Researcher: An exposed tryptophan marks this site among the loops of human probable carboxypeptidase X1 (CPXM1).

The target sequence is: TGCPPLGLESLRVSDSRLEASSSQSFGLGPHRGRLNIQSGLEDGDLYDGAWCAEEQDADPWFQVDAGHPTRFSGVITQGRNSVWRYDWVTSYKVQFSNDSRTWWGSRNHSSGMDAVFPANSDPETPVLNLLPEPQVARFIRLLPQTWLQGGAPCLRAEILAC

The starting nanobody is: EVQLLESGGGEVQPGGSLRLSCAASGFTFSNYAISWYRQAPGKQREWVSTIYTGGKTNYAESVKGRFTISRDNAKNTLYLQMSSLRAEDTAVYYCARHDYTSGKSLYDYWGQGTLVTVKP

Structure prediction before any mutation:
């Protein structure tokens, strides 16, 4: 059967292992990019419902440090579900690294180019993408390629790993 | 290219009813919380009502029970049904889109307003 969740949703992966290229604010930081996390309801709330990169970030990425070599097999994403504003990523690429400095991509076997995964079309429905080939690495990045027109690259995620 | 266009204002007698509309364009209307505000002559703009993503609503105490906010996401239109109108409700009414980034509540687009006059 499939590989289990790494633990973004369950908090087994601590906040300190999550990083991002940018964040619109602390309440939309990488620590909020966990599958099924829900936004708070109050103005000034530090608990929005996703990680969101800055709108002007030309190369957004969301990074998970598994802490050790890990066989990554899949990714589950959701959009931003907030009482104030919905946003979502519509496609992304995936990269891996052992040292967070040198990165290689998940490849599309038929084209030889980096695989582009279809992502979300609403704020809540989870979308699973199995990697074409599982990869052993310590770090995994999701790199939004497209997102809701007029919006921002926002996501929540879980990683499948053995 | 975001536009909010209010309509439906006019003169009414006390106790009367009026329905305001706000036509939205240039953005995915259903993805945003939208509010009504009003501004009486010589006074600051005051919040009237908000409808959130997902459909929950909230009202200022001064209008609770008399005004109803609603939205039609298929028509990209926000409504304010006003009843039991009083002289104090005389104001220019505006719709506004929230652009809440966590830690801040921002209103990034406003309509031109529609005047409601309740005769004394």
């Amino acid at each position: 059967t499939g590989c289990p969740p790494l633990g973004l949703e369950s908090l087994r992966v601590s906040d300190s292992r999550l990083e991002a290229s940018s964040s619109q604010s602390f309440g939309l930081g990488p620590h909020r990019g966990r599958l099924n996390i829900q936004s708070g309801l109050e103005d000034g709330d530090l608990y929005d419902g996703a990680w969101c990169a800055e709108e002007q970030d030309a190369d957004p990425w969301f990074q998970v440090d598994a802490g050790h070599p890990t066989r990554f097999s899949g990714v589950i994403t959701q959009g931003r579900n907030s009482v104030w504003r919905y946003d979502w990523v519509t496609s992304y690429k995936v990269q891996f690294s052992n040292d967070s400095r040198t990165w290689w991509g998940s490849r599309n076997h038929s084209s030889g180019m980096d695989a582009v995964f279809p992502a979300n079309s609403d704020p809540e429905t989870p979308v699973l993408n199995l990697l074409p080939e599982p990869q052993v690495a310590r770090f995994i990045r999701l790199l939004p390629q497209t997102w809701l027109q007029g919006g921002a690259p926002c996501l929540r995620a879980e990683i499948l790993a053995c | 290219e975001v536009q909010l266009l209010e309509s439906g204002g006019g003169e009414v007698q006390p106790g009367g009813s009026l329905r305001l509309s706000c036509a939205a364009s240039g953005f995915t209307f259903s993805n945003y919380a939208i509010s009504w505000y009003r501004q009486a002559p010589g006074k600051q703009r005051e919040w009237v009502s908000t409808i959130y993503t997902g459909g929950k609503t909230n009202y200022a105490e001064s209008v609770k029970g008399r005004f109803t906010i609603s939205r039609d996401n298929a028509k990209n239109t926000l409504y304010l049904q006003m009843s039991s109108l009083r002289a104090e409700d005389t104001a220019v009414y505006y719709c506004a889109r929230h652009d809440y980034t966590s830690g801040k509540s921002l209103y990034d687009y406003w309509g031109q307003g529609t005047l409601v006059t309740v005769k004394p």

Modeller: All structures and binding effects here are computed, not measured. Binder A33, Y52, H98 and Y100 surround that tryptophan, target W84, while binder T53 hydrogen-bonds to the backbone of target S82 and V83.

Researcher: Is G54Y/Y100H/T101H/G103Q worth keeping?

Modeller: Not especially; predicted binding barely changes, so the baseline stands. In CDR3, H100 trades target D43 for hydrogen bonds to D48 and R80, H101 moves from target Q24 to L28, and Q103 bonds to target D45. CDR2's Y54 meets target Y86 and P123. Binder T53 loses hydrogen bonds, perhaps offsetting these gains.

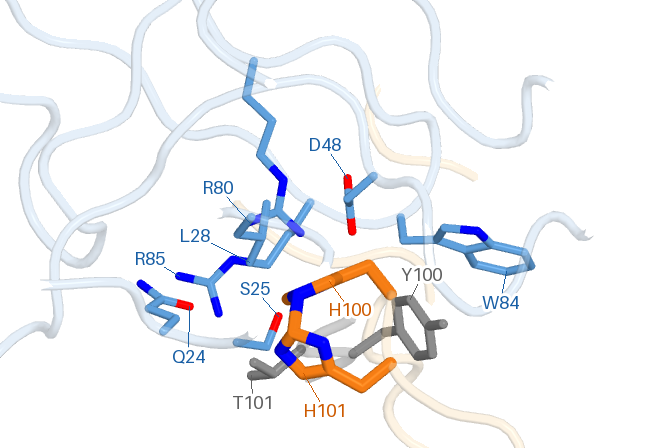
Y100H/T101H near target D48, R80 and W84, with old side chains gray, new ones orange and target residues blue. Only one of the repeated predictions is pictured each time, with dashes for its possible hydrogen bonds; a bond that most other predictions lack is treated as absent in the text.

Researcher: Does S30V/Y52F/T53H/S105R improve binding?

Modeller: No, it is a large predicted regression. These mutations span all three CDRs and leave no reliable pose to inspect. Histidine may not fit where binder T53 nestles against the target backbone, but that mutation isn't isolated.

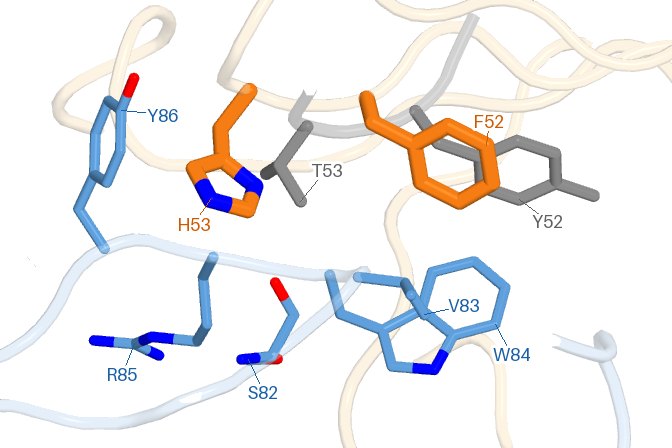
T53H/Y52F with target S82 through Y86.

Researcher: Does binding rise after T50R/T101P/K104W/L106A?

Modeller: Yes, predicted binding rises, making this the baseline. The pose shifts, and CDR2's R50 forms a salt bridge with target D43 and lies against W84, where threonine had no lasting contact. In CDR3, position 101 leaves target Q24 for W84, W104 covers target S25, G27 and L46, and position 106 stays uninvolved.

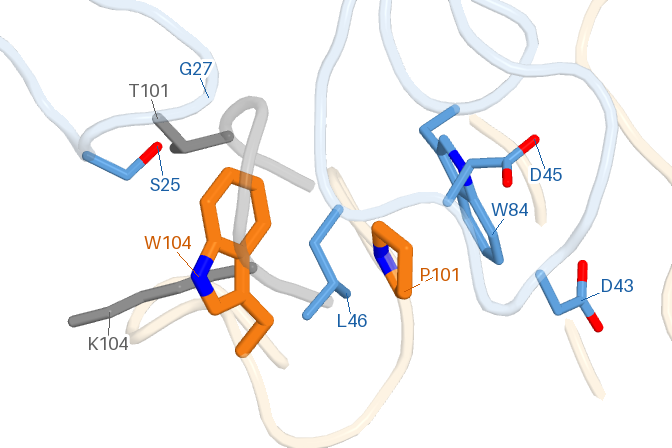
T101P/K104W near target S25, L46 and W84, with the old binder laid onto the new pose.

Researcher: Is binding enhanced by R50T alone?

Modeller: No, modelled binding is probably diminished, so R50 stays. Threonine loses the bridge to target D43 and only grazes W84, and binder T53 loosens too. Arginine plausibly suits this spot because it can reach the acid while resting against the aromatic ring.

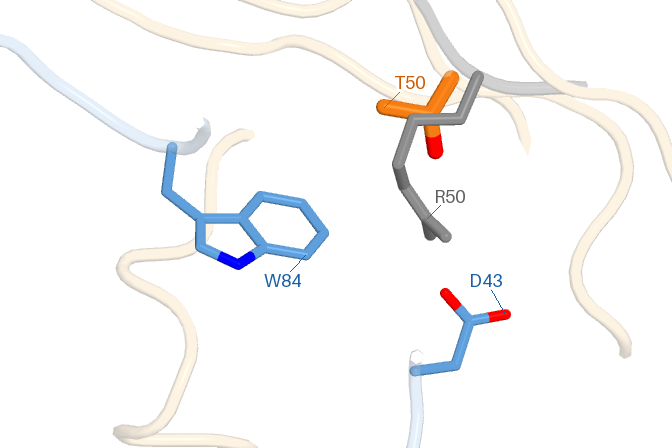
R50T with target D43 and W84.

Researcher: Would R50T/W104K/A106L be worth adopting?

Modeller: No, predicted binding declines. The bridge to target D43 goes again, as does binder Y52's hydrogen bond to it, and K104 abandons the patch that tryptophan covered. Only T101P remains of the adopted mutations, so it seems insufficient to explain their full benefit.

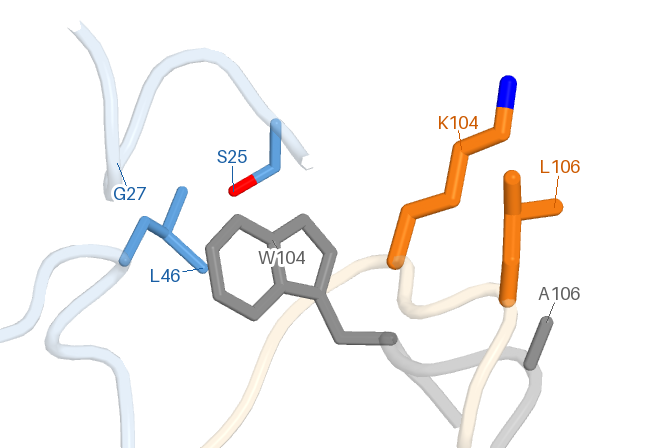
W104K/A106L with target S25, G27 and L46.

Researcher: Is N31H/N58K/W104Y an improvement?

Modeller: Yes, a predicted improvement, and the new baseline. CDR1's H31 keeps the backbone hydrogen bond to target Y86, and its ring also reaches L148. CDR2's K58 makes a salt bridge with target D43, which neutral asparagine only brushed. Y104 gives up the tryptophan's packing. No single mutation can take the credit.

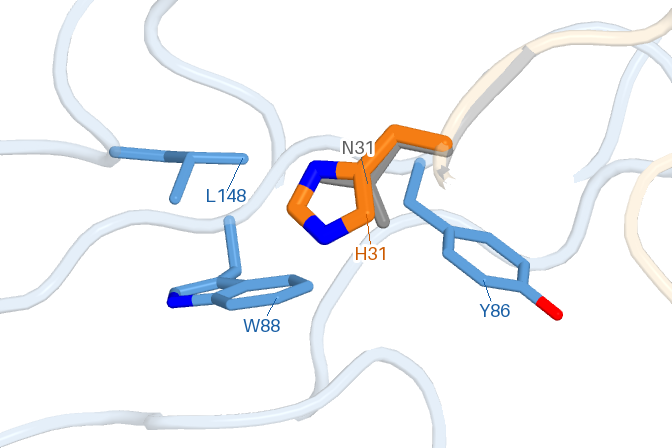
N31H with target Y86, W88 and L148.

Researcher: Does binding go up with Y32Q/H98F/D99E/P101W/S102L?

Modeller: No, it is predicted to fall. CDR1's Q32 and CDR3's F98 largely lose their packing against target R85 and W84 respectively, and binder K58 loses its salt bridge. Binder E99 bridges target R80 and R85, and W101 reaches target L28 and D48, apparently without compensating. Binder L102 only skims the surface.

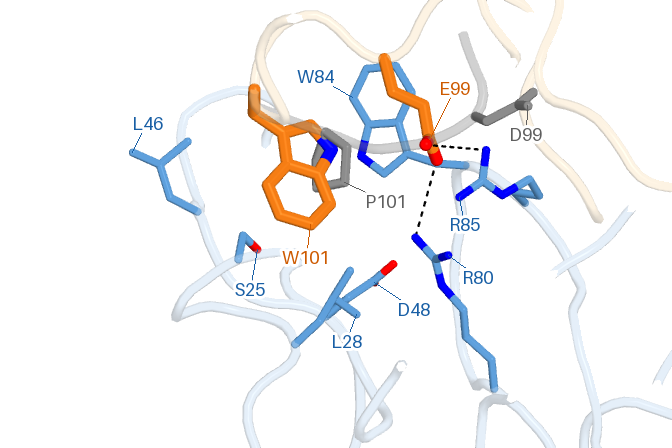
P101W/D99E near target R80, W84 and R85, with the old binder superposed on the new pose.

Researcher: Does H31I/Y32Q/R50K/D99Y/P101Y enhance binding?

Modeller: No, computed binding is greatly diminished. In a shifted pose, Y99 loses aspartate's salt bridge to target R85. Binder K50 still pairs with target D43, but positions 50 and 101 both let go of target W84. Binder I31 and Q32 preserve their predecessors' contacts, so the losses elsewhere are likelier causes.

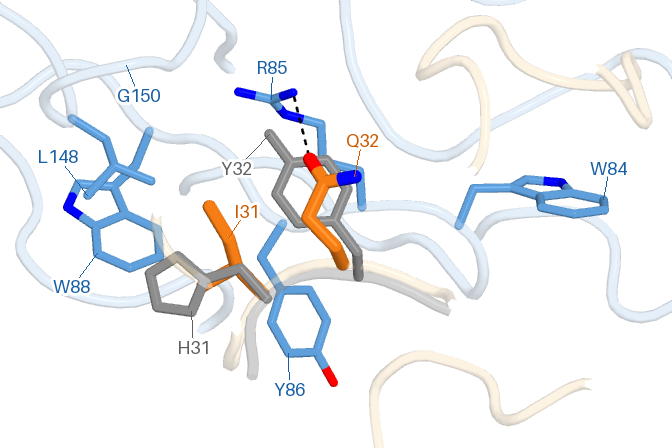
H31I/Y32Q with target R85, Y86 and L148.

Researcher: Is there reason to keep H31N/K58N/Y104K?

Modeller: Not especially; expected binding hardly moves, and the baseline holds. Binder N31 loses target L148, N58 loses the bridge to target D43, and K104 gains one with target E54. Either that compensates or the lost contacts matter little.

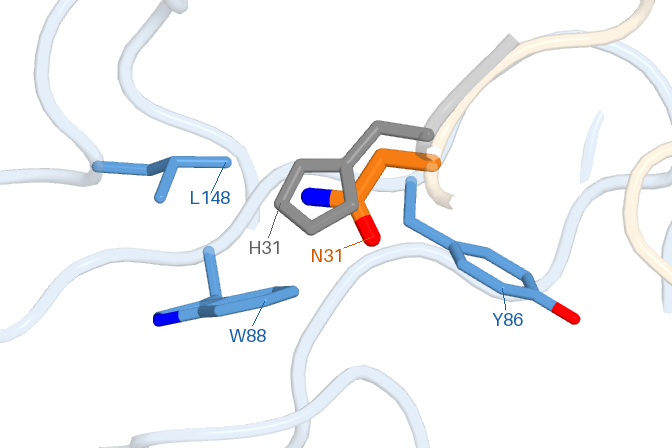
H31N with target Y86, W88 and L148.

Researcher: Does K56R/S102R/S105D/A106Y/Y107F represent an improvement?

Modeller: Yes, a slight predicted one, and it becomes the baseline. CDR2's R56 hydrogen-bonds to the backbone of target L41, whereas lysine held nothing. The mutated CDR3 residues make no stable target contact, though binder Y100 gains target D48 and W84 as P101 releases that tryptophan. Either change might contribute.

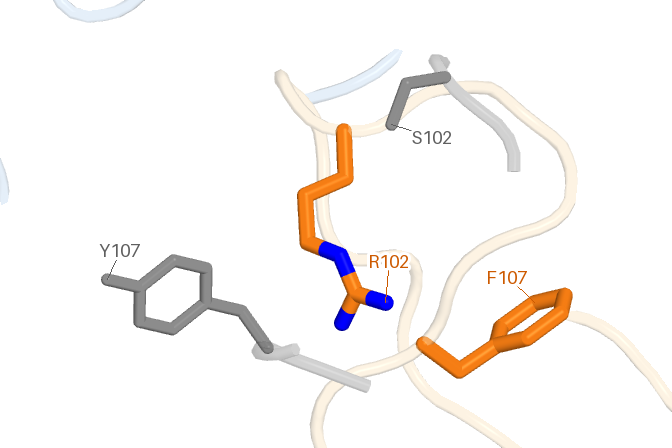
S102R/Y107F, with the old binder laid onto the new pose and no target residue close enough to draw.

Researcher: Does binding rise with H31V?

Modeller: No, it stays flat in the prediction, so H31 remains. Valine keeps the hydrogen bond to target Y86 and the packing against Y86, W88 and L148. That bond runs between backbones, which may explain the tolerance.

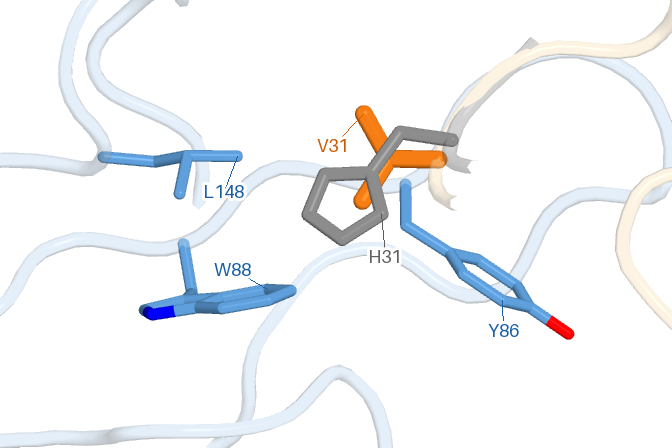
H31V with target Y86, W88 and L148.

Researcher: Is binding enhanced by D99E/Y106A/Y109I?

Modeller: No, modelled binding is essentially unaltered. These CDR3 positions have no persistent target contact before or after; even binder D99 no longer bridges to target R85 in this baseline.

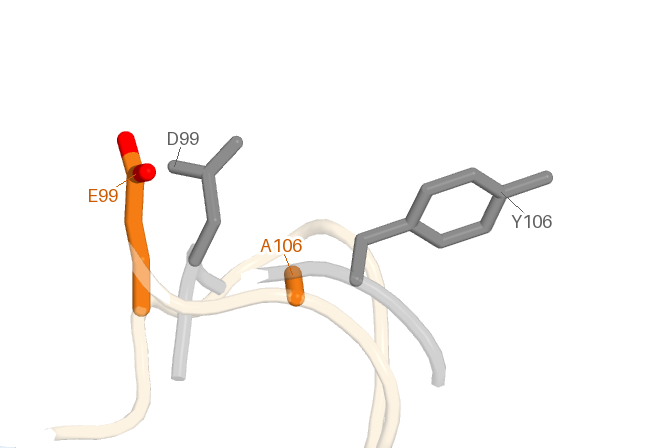
D99E/Y106A, with no target residue near enough to show.

Researcher: Would S30L be worth keeping?

Modeller: Not especially; predicted binding is about the same. Serine and leucine at this CDR1 position both merely graze target Y86, so the added hydrophobic bulk probably buries little.

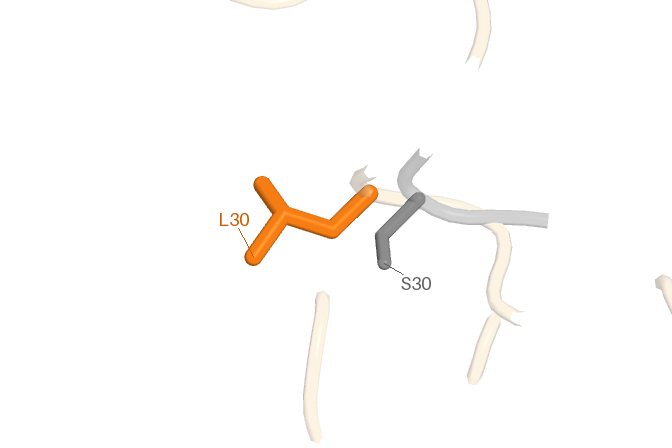
S30L, with no target residue within drawing range.

Researcher: Is Y106A alone an improvement?

Modeller: No, computed binding is neither better nor worse, and the baseline stays. Neither side chain engages the target from this CDR3 position, suggesting that the tyrosine did not drive the earlier slight gain.

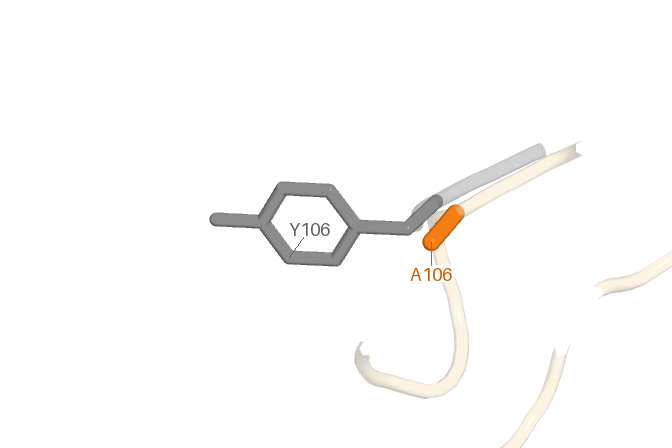
Y106A, with no target residue close enough to appear.

Researcher: Which design is best overall?

Modeller: The current baseline, carrying N31H/T50R/K56R/N58K/T101P/S102R/K104Y/S105D/L106Y/Y107F. It is predicted to bind far better than the start, with moderate confidence in its interface.

Its sequence is: EVQLLESGGGEVQPGGSLRLSCAASGFTFSHYAISWYRQAPGKQREWVSRIYTGGRTKYAESVKGRFTISRDNAKNTLYLQMSSLRAEDTAVYYCARHDYPRGYDYFDYWGQGTLVTVKP

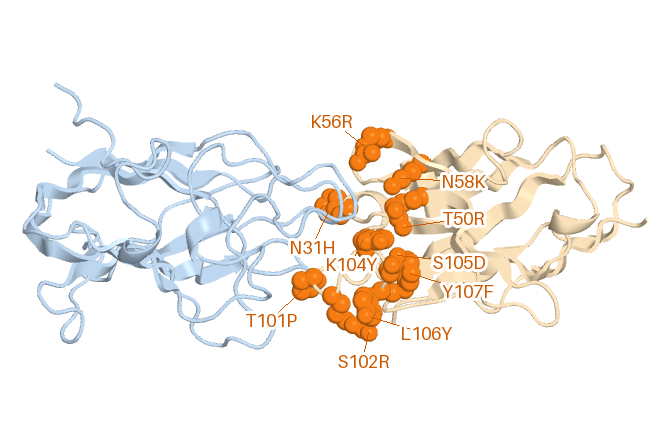
The whole final complex, with the target pale blue, the binder pale orange and side chains that differ from the start as orange spheres.

Researcher: What does this target want from a binder?

Modeller: The predictions favor enclosing target W84 with small A33, aromatic Y52, H98 and Y100, and arginine at binder position 50. That arginine also pairs with target D43 and has the most direct support, though with some doubt. Binder K58 adds positive charge at the same acid and R56 reaches the target backbone, but neither benefit is isolated. The favored designs also hold the target's S82 to Y86 backbone through compact T53 and the main chain of binder positions 31 and 33.

Binder positions 30, 31 and 106 tolerate the single mutations tried. The predictions disfavor combinations that put bulk at binder position 53 or strip contacts from target D43, W84 and R85 together, even when new contacts appear elsewhere.